Target, a MaoC family dehydratase from Natronorubrum halophilum: MSTHSQRRGDRYFEDVELGEERTVTDARTITEADIVNYAGVSGDFGDIHVSEEAAKNTAFGRRIAPGNMVHAIAETIGINWAVEAFSYGHDTIRFVNPVFIGDTITVHTEVTDVAEYNEEFGRIVNTYTVTNQRDETVLVDDHILLVKRRTANE

Starting nanobody: QVQLVESGGGLVQAGGSLRLSCAASGNIPSINAMGWYRQTPGSQRELVATILEVDGKWAGNTNYVDSVKGRFTISGDNAKNTVYLQMSSLKPEDTAVYYCNLASVDGGTSRLYEYWGQGTQVTVSS

Predicted complex (target, then binder):
């Protein structure tokens, strides 16, 4: 299975079932390097993310990862590349618990909605539930995908 | 908007106990932690104990400054939206004004917001 031009799926909208799920367990440990690189790209140099001494003096006690960084990482883990699909947007993204440097995340994906969209695409929602190694939910994301329909050829 | 009200301070003999309360008005639907800080005249405010909000409850990870470990316990009562500091085996060096703090991080903008109570005096006589 190739990682580039062959990521286009052999599954169509009609092959995706409501309630279908996938889990990538212990998929990624969040590192200091991740946070520093994200700061460089995003401009988010918040002391709570990049200054150990500042973060240590807050009620959090340690540096925490930026929520949008964790979201971006989790989406790439949770999305099923096996279908030809386009990210349309998100309905809800919730940041519910902190992610610390050294935390390892698990990404659980469930198809929570399946609906008609047009002649070429159907609409699905992948709900990503991201947990840490303590089984605490840190992020929930409702990702809207437009998935190629098989019947578009007919 | 968010208001924090401390209570429970007072005068106590060395070796005694006190329980501080921090009642929060309002909720911030974000990533939150609460802490107790203390300050003596001529010194900077010192972090004493912290507790994380996990799944909407003050039941997450706790931390303590070394000088109070084994003597102080931070806990929460979600029904009253209140965080407590149980202080035992008090020493004269624990004498300070104790402040409650709520730290909230907006997961989107990464902005840190901090809210402070008015402080409550704890005096431990030798």
């Amino acid at each position: 299975m190739s990682t580039h031009s062959q990521r286009r799926g052999d599954r169509y909208f009609e092959d995706v079932e409501l309630g279908e799920e996938r889990t990538v367990t212990d998929a990624r440990t969040i590192t200091e390097a991740d946070i520093v690189n994200y700061a460089g790209v995003s401009g988010d140099f918040g002391d709570i993310h990049v200054s150990e001494e500042a973060a240590k003096n807050t009620a959090f006690g340690r540096r925490i990862a930026p929520g949008n960084m964790v979201h971006a990482i989790a989406e790439t883990i949770g999305i099923n590349w096996a279908v030809e699909a386009f990210s349309y947007g998100h309905d809800t993204i919730r940041f519910v618990n902190p992610v610390f440097i050294g935390d390892t995340i698990t990404v659980h994906t469930e198809v929570t909605d399946v609906a008609e969209y047009n002649e070429e695409f159907g609409r699905i929602v992948n709900t990503y539930t991201v947990t840490n190694q303590r089984d605490e939910t840190v992020l929930v994301d409702d990702h809207i995908l437009l998935v190629k329909r098989r019947t578009a050829n007919e | 908007q968010v208001q924090l009200v401390e209570s429970g301070g007072g005068l106590v003999q060395a070796g005694g106990s006190l329980r501080l309360s921090c009642a929060a008005s309002g909720n911030i639907p974000s990533i939150n932690a609460m802490g107790w800080y203390r300050q003596t005249p001529g010194s900077q405010r010192e972090l004493v104990a912290t507790i994380l909000e996990v799944d909407g409850k003050w039941a997450g990870n706790t931390n303590y400054v070394d000088s109070v470990k084994g003597r102080f316990t931070i806990s929460g009562d979600n029904a009253k939206n209140t965080v407590y500091l149980q202080m035992s085996s008090l020493k004269p060096e624990d004498t300070a004004v104790y402040y409650c703090n709520l730290a909230s991080v907006d997961g989107g903008t990464s902005r840190l917001y901090e809210y402070w109570g008015q402080g409550t005096q704890v005096t431990v006589s030798s």

The site consisted mostly of target loops. At its centre was Phe60, surrounded by the binder's Ile31 and Ala33 (CDR1), Leu52 (CDR2), and Ala103 and Val105 (CDR3). On one side, CDR1 and CDR2 met the target's Phe95 to Pro98 stretch, Phe100 and Glu136. On the other, CDR3 made hydrogen bonds to the target's Asp44, His49, Gly67 and Asn68.

All structures and outcomes here came from computation, with nothing measured at the bench. Numbering runs sequentially along each chain, not by an antibody scheme. Each candidate was built on the best binder so far, the incumbent.

## Candidate 1: Glu53 to Gln

According to the prediction, Glu53 to Gln made the binder better at holding the target, and this candidate became the incumbent. The CDR2 residue only grazed the target's Asn97 before and after, so the contacts did not explain the gain. Glutamine keeps the shape of glutamate without its charge, which may have suited a loop lying near the target's acidic Glu136.

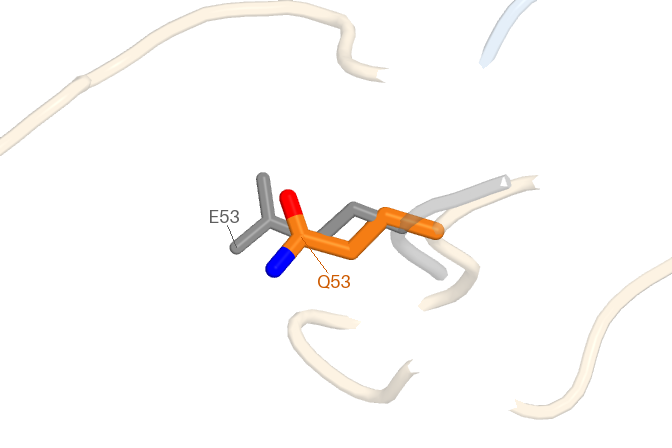
Glu53 to Gln, with the old side chain gray and the new one orange; target residues, blue in close-ups, were too distant to draw here. Here and below, any dashes link polar atoms that lie close in one sampled model; the description keeps to bonds found in a majority of the models.

## Candidate 2: Leu112 to Phe

Carrying Leu112 to Phe, the binder formed a predicted interaction that roughly matched the incumbent's, so leucine stayed. In CDR3, Leu112 had only brushed the target's Thr58 and Phe60, whereas the larger ring rested against both and reached Ile48. Extra contact at this position evidently added little.

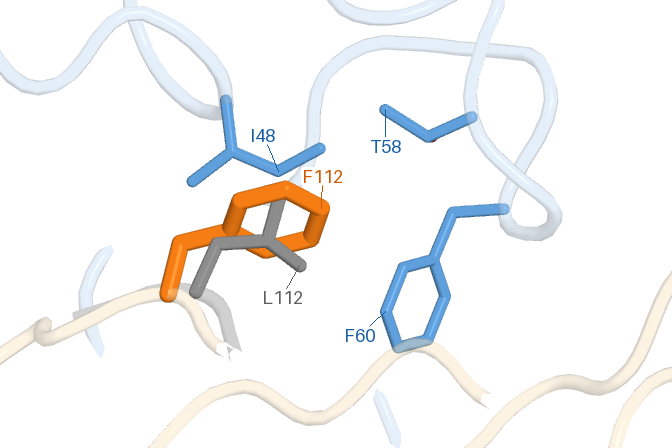
Leu112 to Phe, with the target's Ile48, Thr58 and Phe60.

## Candidate 3: Val105 to Tyr

The Val105 to Tyr change seemed to help in the model, and it was kept. Valine had sat against the target's Ile48, Phe60 and Ile64. Tyrosine preserved those contacts, leaned on His49 as well, and hydrogen-bonded to both His49 and the Gly67 backbone. A ring tipped with a hydroxyl plausibly suited a hydrophobic patch with polar partners at its far end.

Nearby, binder Gly107 lost its backbone bond to target Gly67, and binder Ser110 stopped packing against target His49. The binder's Ile31 and Leu112 gained contact with the target's Val96 and Phe60, respectively.

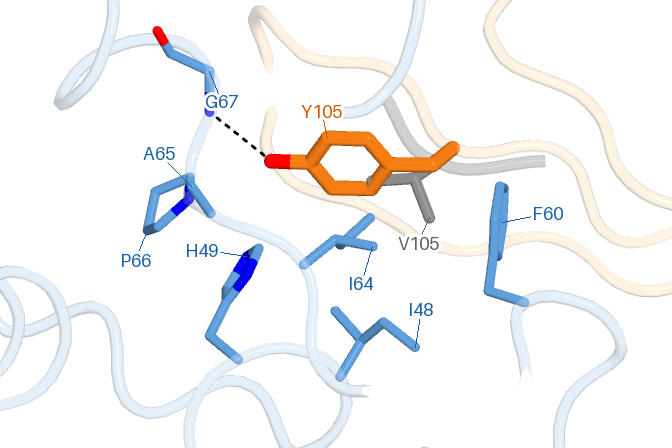
Val105 to Tyr, with target residues including Ile48, His49, Phe60, Ile64 and Gly67.

## Candidate 4: Val54 to Ile and Gly108 to Glu

For the variant with Val54 to Ile and Gly108 to Glu, predicted binding improved, and both changes were carried forward. In CDR2, isoleucine kept valine's contact with the target's Glu136 and, being one carbon larger, also reached Asn97. In CDR3, Glu108 retained the backbone hydrogen bond to target Asn68 and laid its side chain against Phe95. Binder Leu52 lost contact with target Pro98. Either new contact could have produced the gain, and this candidate alone could not separate them.

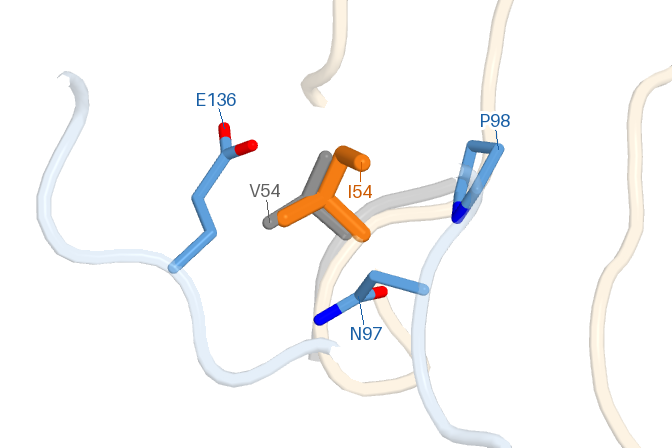
Val54 to Ile, with the target's Asn97, Pro98 and Glu136.

## Candidate 5: Ala33 to Tyr and Tyr105 to Asn

According to the prediction, Ala33 to Tyr with Tyr105 to Asn made the binder far worse at holding the target, and the pair was dropped. Ala33 had nestled against the target's Ala59 and Phe60, while Tyr105 had bridged its His49, Phe60, Ile64 and Gly67. The variant could not be placed reliably on the target, leaving no new contacts to inspect and no way yet to divide the blame.

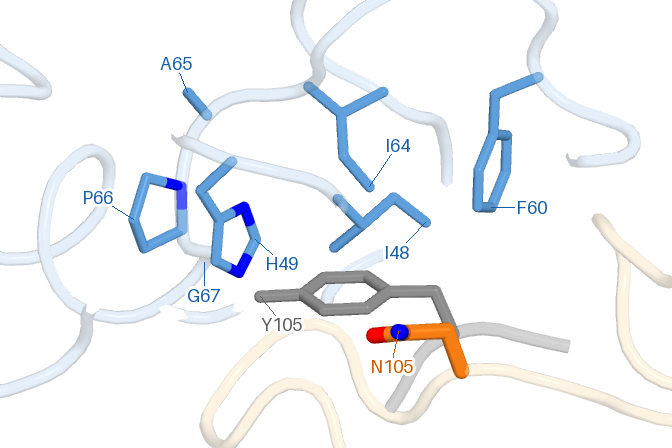
Tyr105 to Asn, with target residues including His49, Phe60, Ile64 and Gly67.

## Candidate 6: Ala33 to Tyr

Carrying Ala33 to Tyr alone, the binder formed a far weaker predicted interaction than the incumbent, which stayed. Again no dependable pose emerged. The likely reason was space: where a methyl group had fitted against the target's Ala59 and Phe60, a whole ring would push the partners apart. This change was enough to account for the previous result, leaving the effect of Asn105 unknown.

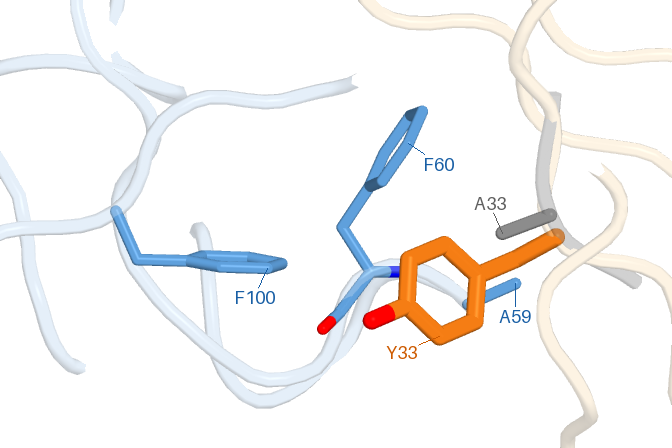
Ala33 to Tyr, laid onto the earlier design's pose, with the target's Ala59, Phe60 and Phe100.

## Candidate 7: Ser110 to Lys

The Ser110 to Lys change seemed to hurt badly in the model and was discarded. This CDR3 serine had hydrogen-bonded to the target's Asp44 and His49. Lysine might look like a natural partner for aspartate, but it only skimmed the target's Tyr38, Asp44 and Asn68.

Binder Tyr105 also lost its bond to target Gly67, and binder Glu108 let go of target Asn68 and Phe95. The long side chain probably could not fit where the small hydroxyl had, and unsettled the loop.

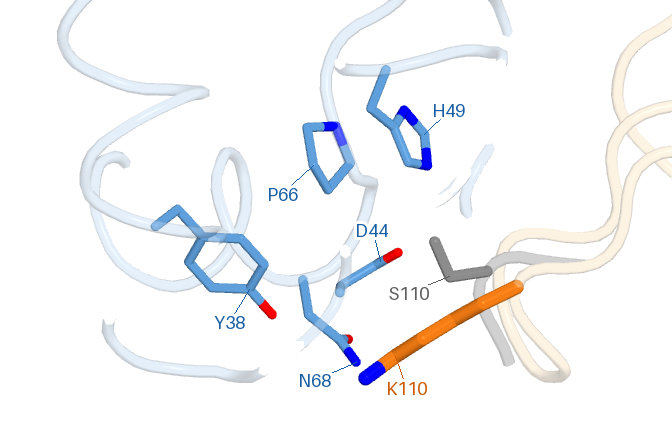
Ser110 to Lys, with the target's Tyr38, Asp44, His49, Pro66 and Asn68.

## Candidate 8: Gly107 to Leu

For the Gly107 to Leu variant, computed binding deteriorated sharply, so glycine stayed. Its backbone had been hydrogen-bonded to that of target Asn68. Leucine traded this for packing against the target's Gly67 and Phe95, while binder Ile31 lost touch with Phe95 and binder Tyr105 lost its bond to Gly67. Having no side chain probably allowed this part of CDR3 to lie close enough for backbone pairing.

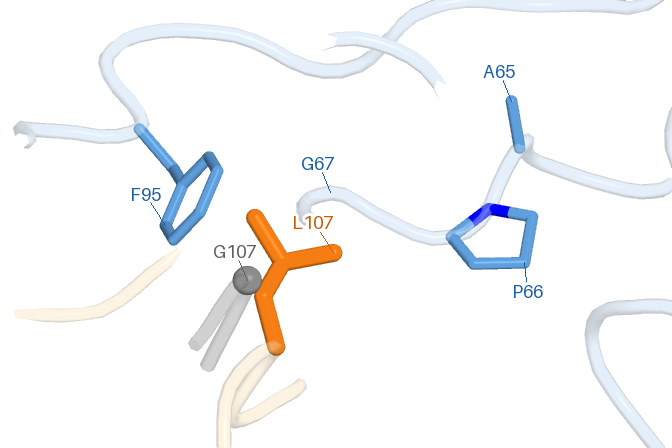
Gly107 to Leu, with the target's Ala65, Pro66, Gly67 and Phe95.

## Candidate 9: Ile54 to Val and Ser110 to Asp

Ile54 to Val with Ser110 to Asp was predicted to make the binder worse at holding the target, and neither was kept. Valine still touched target Glu136 but no longer Asn97. Asp110 bonded to and packed against target His49, yet put a negative charge beside target Asp44, where serine had offered a hydrogen bond. Binder Tyr105 also lost its bond to His49. Both charge repulsion and reduced packing were plausible causes.

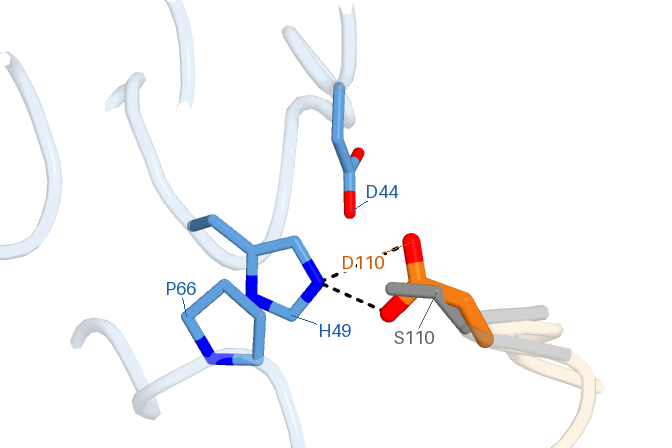
Ser110 to Asp, with the target's Asp44, His49 and Pro66.

## Candidate 10: Tyr105 to Ile

Carrying Tyr105 to Ile, the binder formed a weaker modelled interaction than the incumbent, and tyrosine stayed. Isoleucine touched the target's Ile48 and Phe60, but missed His49 and Ile64 and could make neither of tyrosine's hydrogen bonds. Binder Gly107 recovered its backbone bond to target Gly67, without making up the difference. Hydrophobic character alone appeared insufficient here.

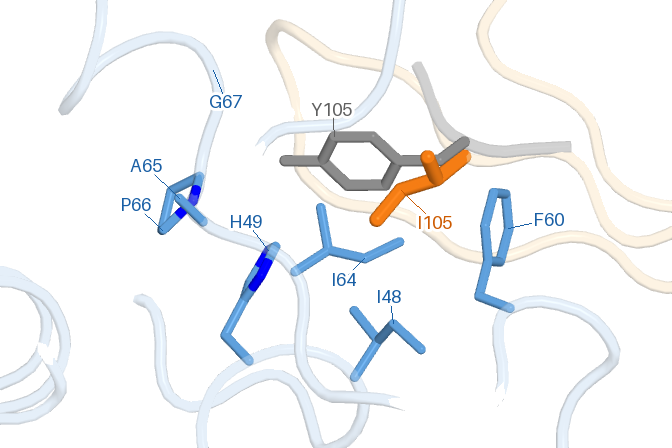
Tyr105 to Ile, with target residues including Ile48, His49, Phe60 and Ile64.

## Candidate 11: Ile31 to Gly and Asp55 to Asn

Together, Ile31 to Gly and Asp55 to Asn seemed to hurt in the prediction, and the incumbent stood. Ile31 had spanned the target's Phe60 and its Phe95 to Pro98 stretch, whereas glycine made only glancing contact there. Asn55 preserved aspartate's hydrogen bonds to target Asn97. The lost hydrophobic packing was the likelier cause, although the changes came as a pair.

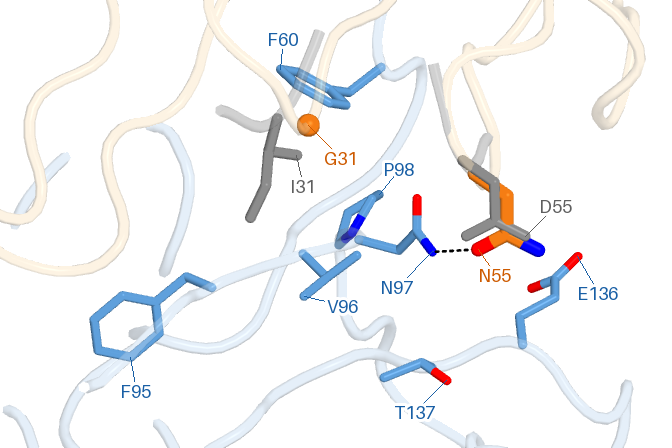
Ile31 to Gly and Asp55 to Asn, with target residues including Phe60, Phe95, Val96, Asn97 and Pro98.

## Candidate 12: Asp55 to Asn

For the variant with only Asp55 to Asn, predicted binding persisted essentially unchanged, and aspartate stayed. Both residues bonded to target Asn97 through backbone and side chain, so the charge looked dispensable. Binder Ile31 lost its contact with target Val96 at no evident cost. This pointed to removal of the Ile31 side chain as the problem in the previous candidate.

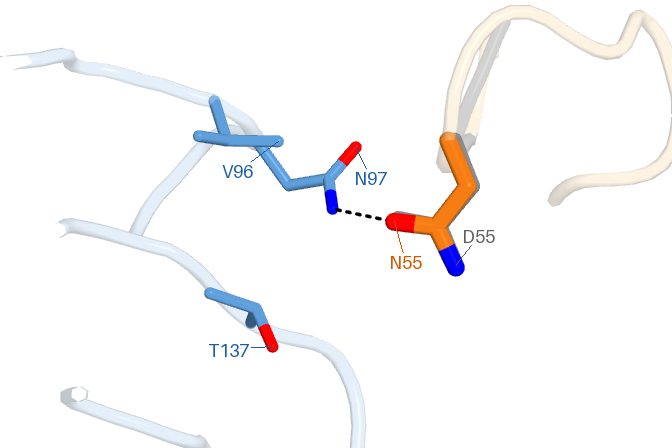
Asp55 to Asn, with the target's Val96, Asn97 and Thr137.

## Candidate 13: Asn32 to Gly and Tyr105 to Met

According to the prediction, Asn32 to Gly with Tyr105 to Met left the binder far worse at holding the target, and both were dropped. Methionine still covered the target's His49, Phe60 and Ile64, but lacked the hydrogen bonds to His49 and Gly67. Binder position 32 scarcely met target Phe60 in either form. Glycine there might have loosened CDR1 between two interface residues, but neither change was tested alone.

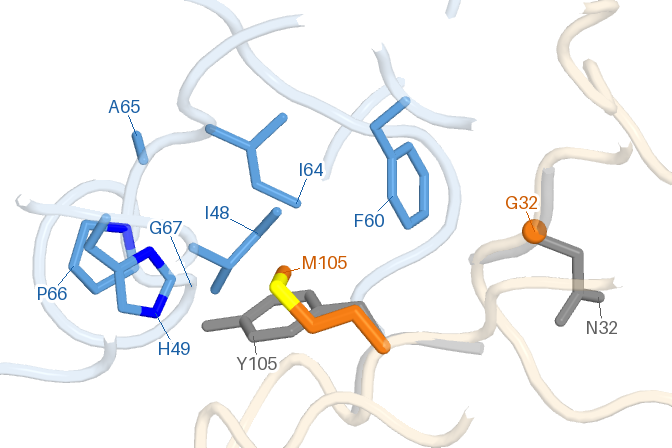
Tyr105 to Met and Asn32 to Gly, with target residues including His49, Phe60, Ile64 and Gly67.

## Candidate 14: Asp55 to Asn and Glu108 to Gly

Carrying Asp55 to Asn and Glu108 to Gly, the binder about matched the incumbent in computed binding and did not replace it. Asn55 again held target Asn97. Gly108 gave up the contact with target Phe95 but kept its backbone bond to Asn68. Since Asn55 alone had been neutral, the Glu108 side chain seemed to contribute little, which suggested that Ile54 had supplied the gain in candidate 4.

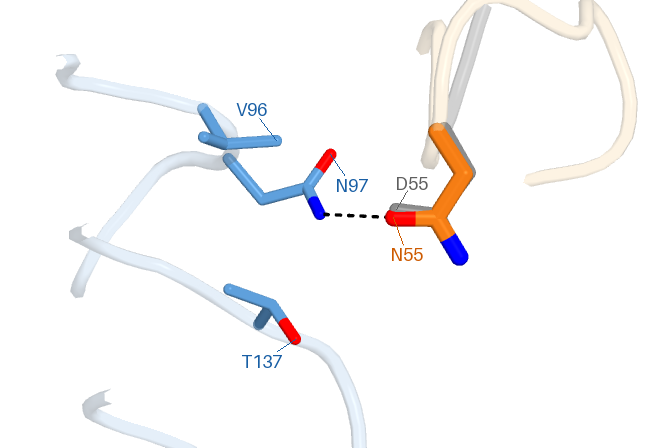
Asp55 to Asn, shown beside the target's Val96, Asn97 and Thr137.

## Candidate 15: Ala103 to Leu

The Ala103 to Leu change seemed to do next to nothing in the model, so alanine stayed. Leucine kept the contact with target Phe60 and added Thr58, and the binder's framework Leu47 met target Asn57. In exchange, binder Tyr37 lost its hydrogen bond to the target's Ala59 backbone, and binder Leu112 came off Phe60. The gains and losses may simply have cancelled.

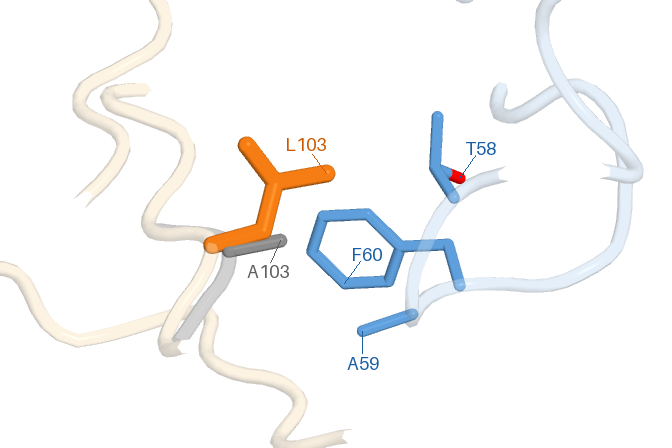
Ala103 to Leu, with the target's Thr58, Ala59 and Phe60.

## Candidate 16: Tyr105 to Val

For the Tyr105 to Val variant, binding was predicted to deteriorate, and tyrosine was retained. Valine still rested on the target's Phe60 and Ile64, but lost His49 and the bond to Gly67. Binder Gly107 again picked up target Gly67, while binder Leu112 slipped off the target's Ile48 and Phe60. The reversal indicated that tyrosine still mattered after the later changes.

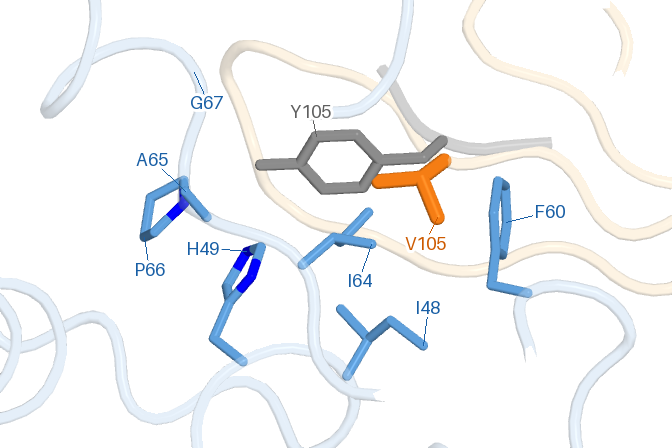
Tyr105 to Val, with target residues including Ile48, His49, Phe60, Ile64 and Gly67.

## The resulting design

The best design was candidate 4, which carried Gln53, Ile54, Tyr105 and Glu108. It had a confidently modelled interface and was predicted to bind far better than the starting nanobody.

Its sequence: QVQLVESGGGLVQAGGSLRLSCAASGNIPSINAMGWYRQTPGSQRELVATILQIDGKWAGNTNYVDSVKGRFTISGDNAKNTVYLQMSSLKPEDTAVYYCNLASYDGETSRLYEYWGQGTQVTVSS

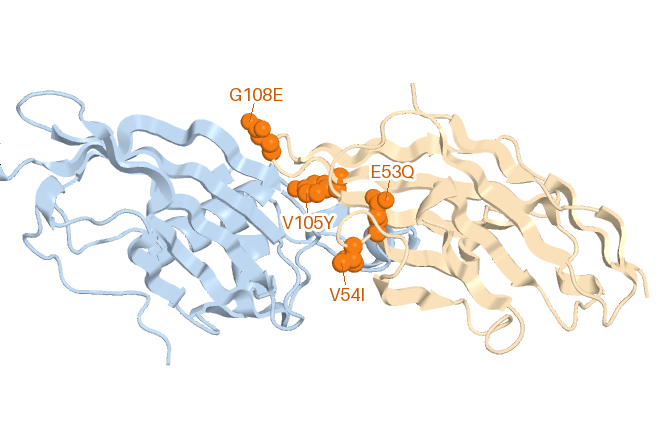
The whole final complex, with the target pale blue, the binder pale orange and the side chains that differ from the start as orange spheres.

The predictions favored a binder that surrounded the target's Phe60 with well-fitted hydrophobic groups and anchored CDR3 with hydrogen bonds. Tyrosine at binder position 105 did both jobs, reaching target His49 and Gly67 as valine and isoleucine could not. Binder position 31 appeared to need a substantial hydrophobic side chain. In CDR2, neutral glutamine was favored over glutamate at 53, and isoleucine probably over valine at 54.

The predictions also favored keeping three binder residues small: Ala33 against the target's Ala59 and Phe60, Gly107 for backbone pairing, and Ser110 for its bonds to target Asp44 and His49. The changes to avoid were bulk at any of these and, less certainly, a negative charge beside Asp44. Binder positions 55, 103, 108 and 112 tolerated the alternatives tried, but added contact there brought no predicted benefit.